Side-chain swaps in a minibinder against an MmcQ family protein

The target is a small protein of the MmcQ family. Its binding site is built mostly from loops, which mix aromatic side chains with lysines.

Target sequence: MLTKKELIDYIDETYNLSPEYIFKKFPDYCVFRHQKSKKWFGVLMSVPEEKIYDDASDHRIIDILDLKVDPELGGILRGKEGYFPAYHMNKEHWISVDLRKIEKLDELAGLIDGSFKSTQ

The starting design is a helical minibinder of 71 residues: MKLIEIVEKLPKSKKKSEKVKKALIEYAKKEGNPLLAIAMEQISAEKALRIFAEQMGDDPKIIEEVKKILQ

Nothing here has been measured, and all structures and effects on binding are computed predictions.

At the start, the binder's fourth helix sets L35 among target residues F23, Y29, H88 and M89, and reaches the target's I22 and K24 with Q42. The fifth helix lies against the target loop running from K38 to W40, while the backbone of binder E31 and G32 hydrogen bonds to target N90. Each design is made from the best one so far, called the parent, and compared with it. Swaps always refer to binder residues.

Q42Y is predicted to impair binding. In the parent, the glutamine hydrogen bonds to the backbone of target I22 and K24 and rests against K24. The variant cannot be placed reliably on the target, so its contacts are unknown. A rigid tyrosine ring is plausibly a poor substitute for a slim polar group that reaches in to the backbone.

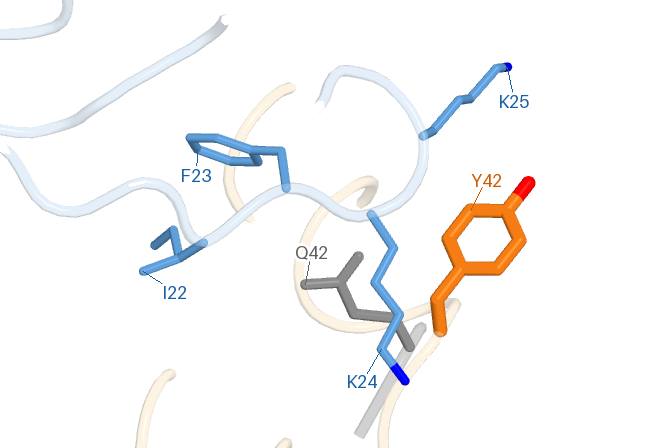
Q42Y beside target I22, F23, K24 and K25, with the old side chain in gray, the new one in orange and target residues in blue. The close-ups each come from a single predicted structure, whose polar contacts are dashed; the text follows the consensus of the predictions, so the two can differ.

The pair L35E+E54R is also predicted to impair binding, and it leaves the binder's position uncertain. The first swap puts a charge where leucine sat among aromatic rings and a methionine. The second reverses the charge of a glutamate that formed a salt bridge with target R33 and lay against K38. Either could be costly, and their effects cannot be separated.

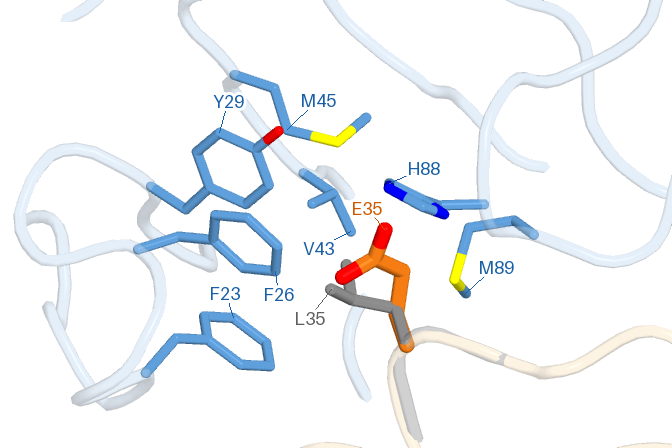
L35E, with the variant laid onto the parent's pose, among target residues including F23, Y29, H88 and M89.

With I38Y, the prediction is impaired binding. The parent's isoleucine, on the fourth helix, leans against target F26. Tyrosine can stack with phenylalanine in principle, but no dependable model of this complex emerges. The larger ring may not fit the space.

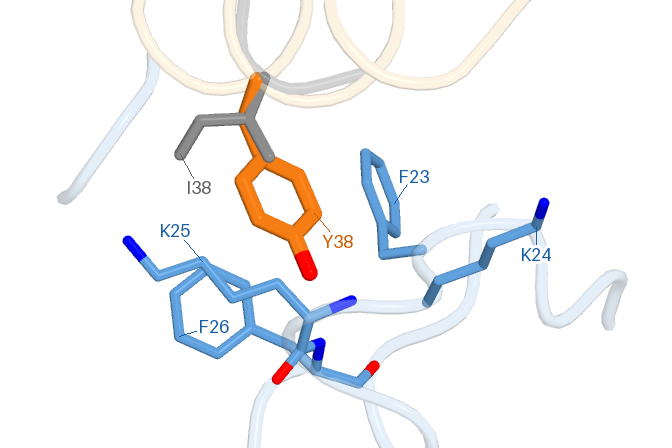
I38Y, overlaid on the parent's pose, near target F23, K24, K25 and F26.

Combining L35V+E54M is predicted to impair binding, again without a trustworthy placement. Valine has less reach than leucine toward target F23 and Y29, and methionine cannot form a salt bridge with target R33. Which matters more is unresolved, and the starting design remains the parent.

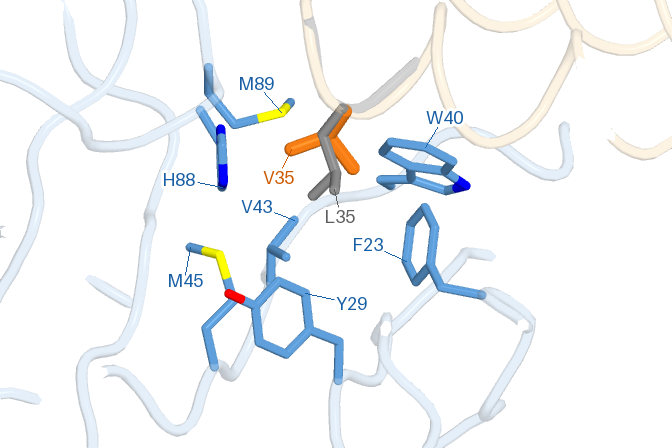
L35V, overlaid on the parent's pose, among target residues including F23, Y29, W40 and M89.

Q42E+E54Q is predicted to improve binding. E42 hydrogen bonds to the backbone of target K24 and K25, where glutamine used I22 and K24, and it nestles against F23 and K24. A carboxylate is a good acceptor for backbone NH groups and may also benefit from the nearby lysines. Q54 stays against target K38 but gives up the salt bridge to R33, so that bridge appears dispensable. Neither swap can take the credit alone, and both go into the new parent.

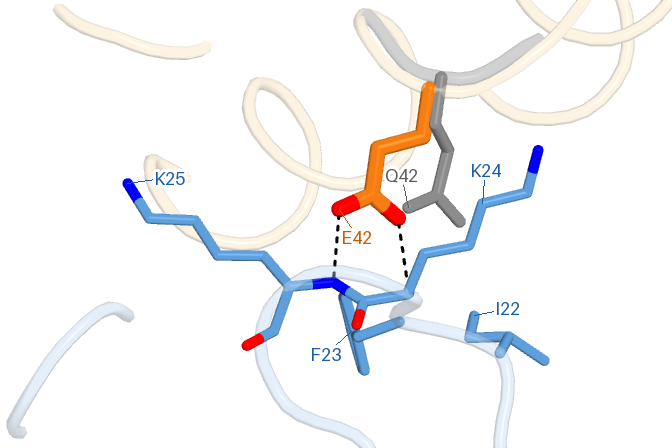
Q42E beside target I22, F23, K24 and K25.

On this parent, I38S is predicted to impair binding. The isoleucine here touches target K25 and F26, whereas serine hardly reaches either. Binder L35 picks up a contact with F26, apparently too little to compensate. Since tyrosine also fares poorly, position 38 seems to suit a medium-sized nonpolar side chain.

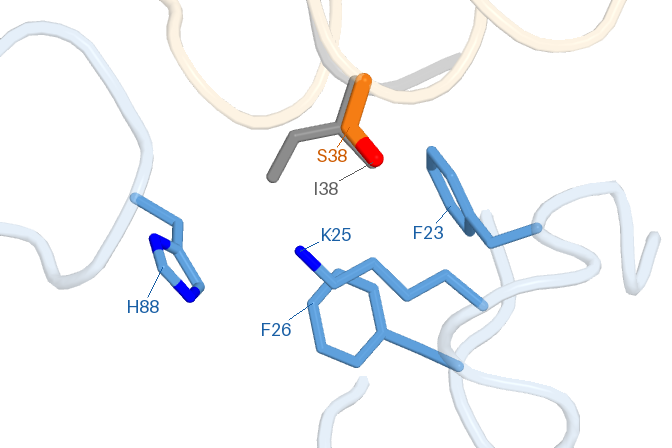
I38S near target F23, K25, F26 and H88.

P34E is predicted to improve binding by a large margin. The proline, at the start of the fourth helix, simply rests on target H88. Glutamate keeps that contact and adds hydrogen bonds to the histidine, both backbone to backbone and involving the side chain. Binder L35 also now reaches M45, on a target strand. Proline has no backbone NH to donate, so some of the gain probably comes from restoring that group, and some may come from the carboxylate. E34 is carried forward.

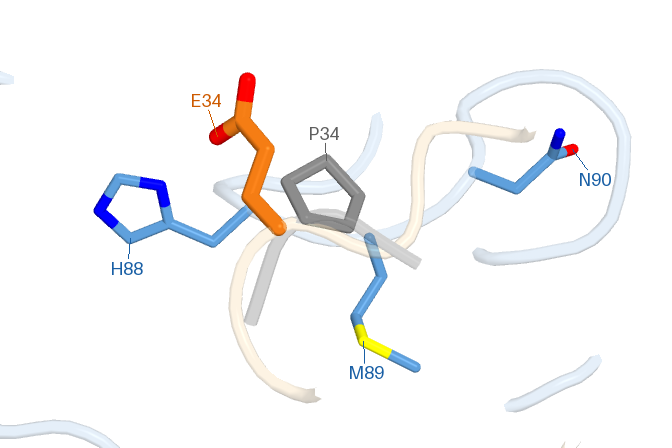
P34E beside target H88, M89 and N90.

The swap A39M is predicted to impair binding. Alanine sits against target F23 from the fourth helix, and methionine extends that contact to I22. Meanwhile, binder L35 gains target F26 but loses V43 and M45. A likely reading is that extra bulk at 39 shifts the helix and draws the leucine away from the strands, so a local gain carries a cost elsewhere.

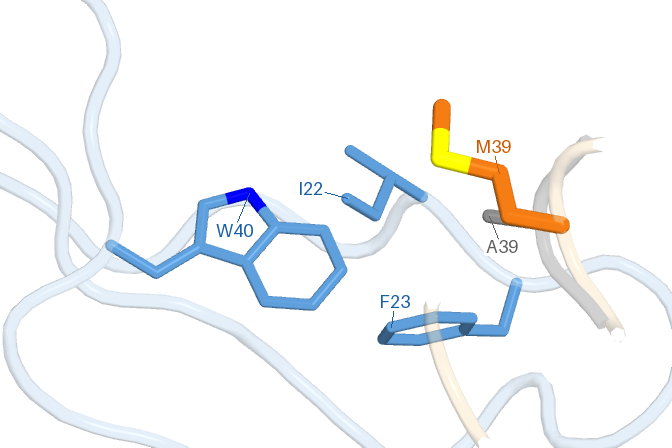
A39M near target I22, F23 and W40.

For S17N, the prediction is improved binding. Position 17 lies in a binder loop, and neither serine nor asparagine keeps up any contact with the target. A salt bridge appears elsewhere, between binder D58 and target K39, but the contacts do not explain how the swap would bring that about. This design becomes the parent.

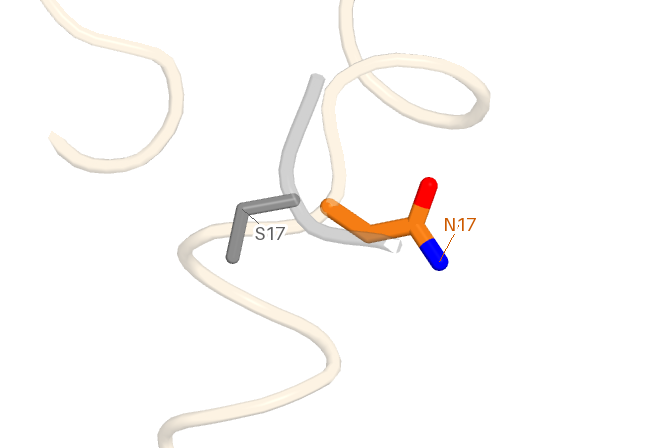
S17N, with no target residue close enough to be drawn.

Together, E34D+L35F are predicted to impair binding. Aspartate keeps the hydrogen bonds to target H88, and phenylalanine touches the same target residues as leucine. Binder G32 gains a backbone hydrogen bond to target M89 and binder I38 meets target F26, while D58 loses its salt bridge to target K39. That loss, the shorter acid or the bulkier ring could each contribute, and the contacts do not settle which.

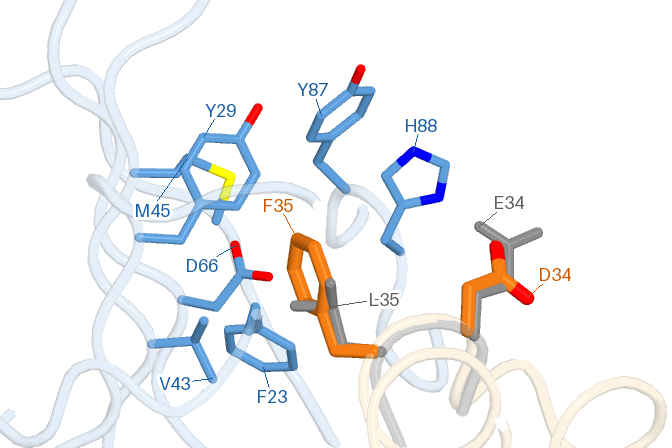
E34D+L35F among target residues including F23, Y29, V43, M45 and H88.

L35W, made on its own, is predicted to impair binding. Tryptophan retains the leucine's target partners, F23, Y29, V43, M45, H88 and M89. It adds F26 and Y87, along with a hydrogen bond to the Y87 backbone, and binder I38 also gains F26. These additions do not account for the result. Perhaps the pocket takes so large a ring only under strain, since touching more of the target need not mean fitting it better.

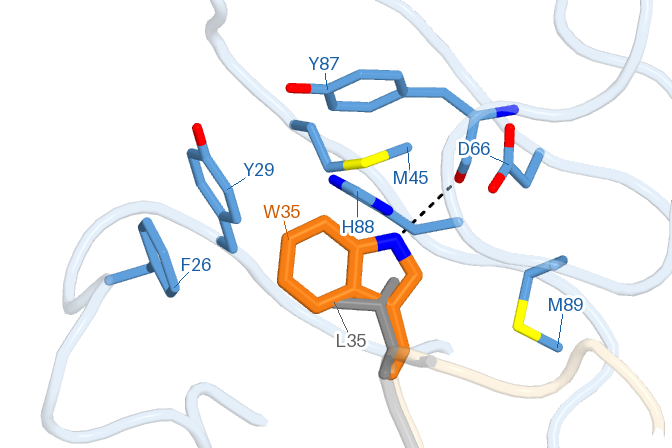
L35W among target residues including F26, Y29, M45, Y87 and H88.

D58Y is predicted to impair binding as well. The aspartate, in a loop after the fifth helix, pairs with the positive charge of target K39. Tyrosine is neutral and finds no lasting contact in its place, which suggests that the salt bridge is useful.

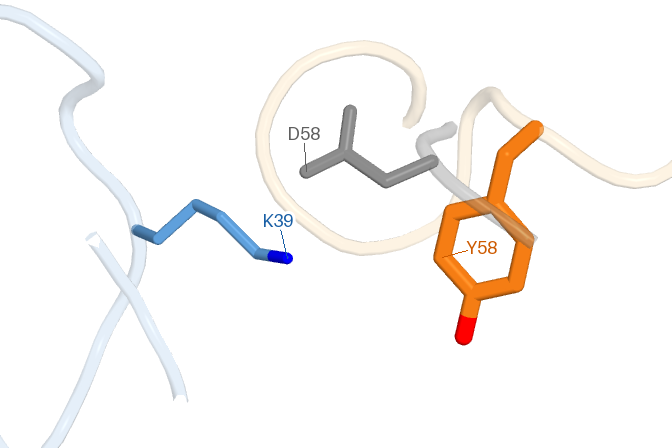
D58Y near target K39.

As a single swap, L35V is predicted to impair binding. Valine keeps the backbone hydrogen bond to target H88 and gains W40, but loses Y29 and M45. New contacts from binder G32 to target M89 and from binder I38 to target F26 do not rescue it. Valine branches close to the backbone, so it probably fills the pocket less well, and it is generally less comfortable in a helix than leucine.

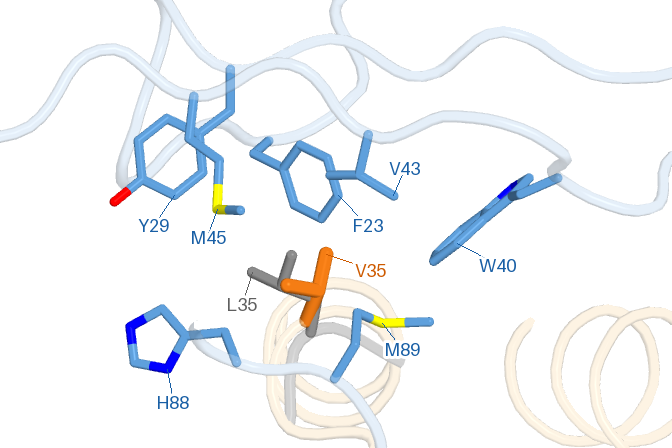
L35V among target residues including F23, Y29, W40, V43 and M45.

Q54Y leaves predicted binding about the same. Glutamine and tyrosine both lie against target K38, and the ring finds no new partner. This spot on the fifth helix seems tolerant of quite different shapes. The parent keeps Q54.

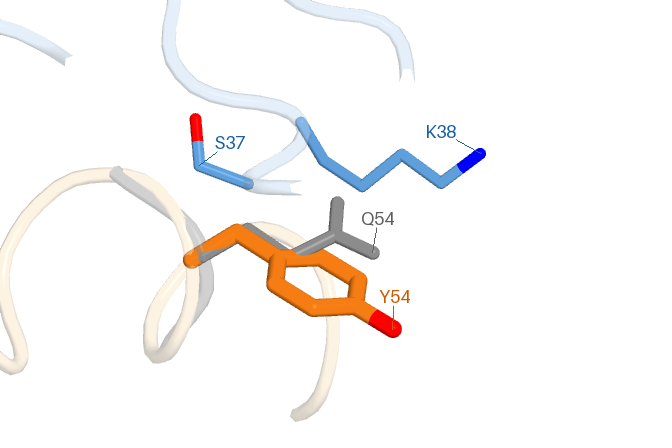
Q54Y beside target S37 and K38.

With N33A, binding is predicted to be essentially unchanged. The asparagine, in the loop before the fourth helix, contacts target M89, while alanine only grazes H88 and N90. Binder L35 also loses touch with target V43. Neither lost contact appears decisive here, and the parent stays as it is.

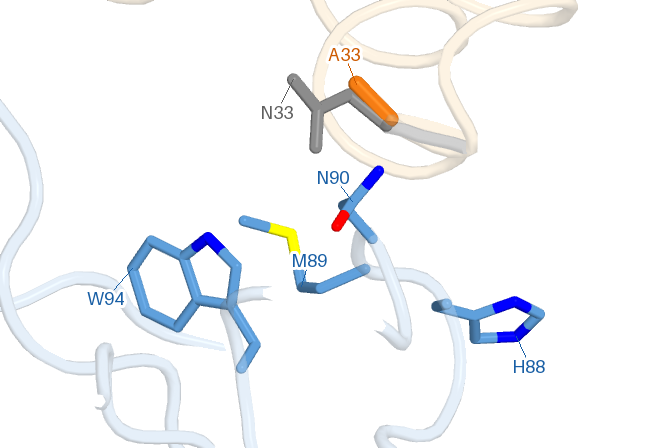
N33A near target H88, M89, N90 and W94.

L36M+Q55L is predicted to impair binding severely. Methionine at 36 still meets target W40, and leucine at 55 still lies against K39 and W40, but the glutamine's hydrogen bonds to the backbone of K38 and W40 are gone. Binder E42 also loses target F23, and D58 loses its salt bridge. Covering backbone polar groups with a side chain that cannot bond to them is a plausible cause, though neither swap is tested alone. The pair is not kept.

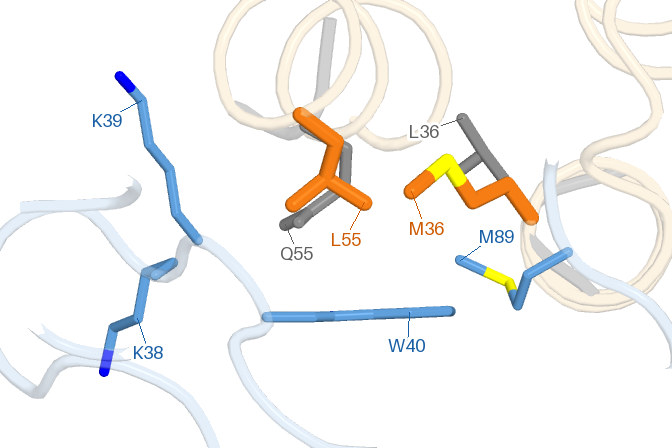
L36M+Q55L near target K38, K39, W40 and M89.

The best design overall carries S17N+P34E+Q42E+E54Q. It is predicted to bind far better than the start, and its interface is modelled with confidence.

Its sequence is: MKLIEIVEKLPKSKKKNEKVKKALIEYAKKEGNELLAIAMEEISAEKALRIFAQQMGDDPKIIEEVKKILQ

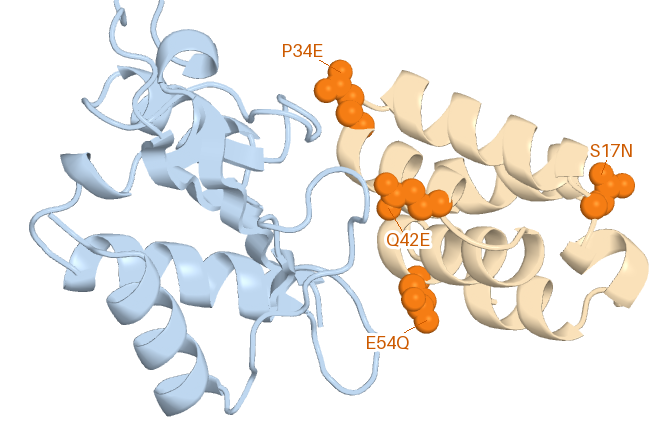
The whole final complex, with the target in pale blue, the binder in pale orange and the side chains that differ from the start as orange spheres.

The predictions favor a binder that fills the target's hydrophobic pocket with a side chain of matching size and hydrogen bonds to the loop backbones around it. At binder position 35, that means leucine, seated among target F23, Y29, V43, M45, H88 and M89. Valine and tryptophan each do worse, as do the paired swaps containing glutamate or phenylalanine. Nearby, the preferred design has leucine at 36 against target W40, a medium-sized nonpolar residue at 38 and a small one at 39 against target F23.

Among the polar positions, the predictions favor glutamate over proline at 34, where it bonds to target H88. They also favor designs with glutamate at 42 for the backbone of target K24 and K25, glutamine at 55 for the backbone of K38 and W40, and aspartate at 58 opposite K39. Asparagine at 17 helps for reasons that remain unclear, while 33 and 54 allow some freedom. The changes to avoid are extra bulk at 35, 38, 39 or 42, shorter side chains at 35 or 38, loss of the charge at 58 and, probably, a nonpolar residue at 55.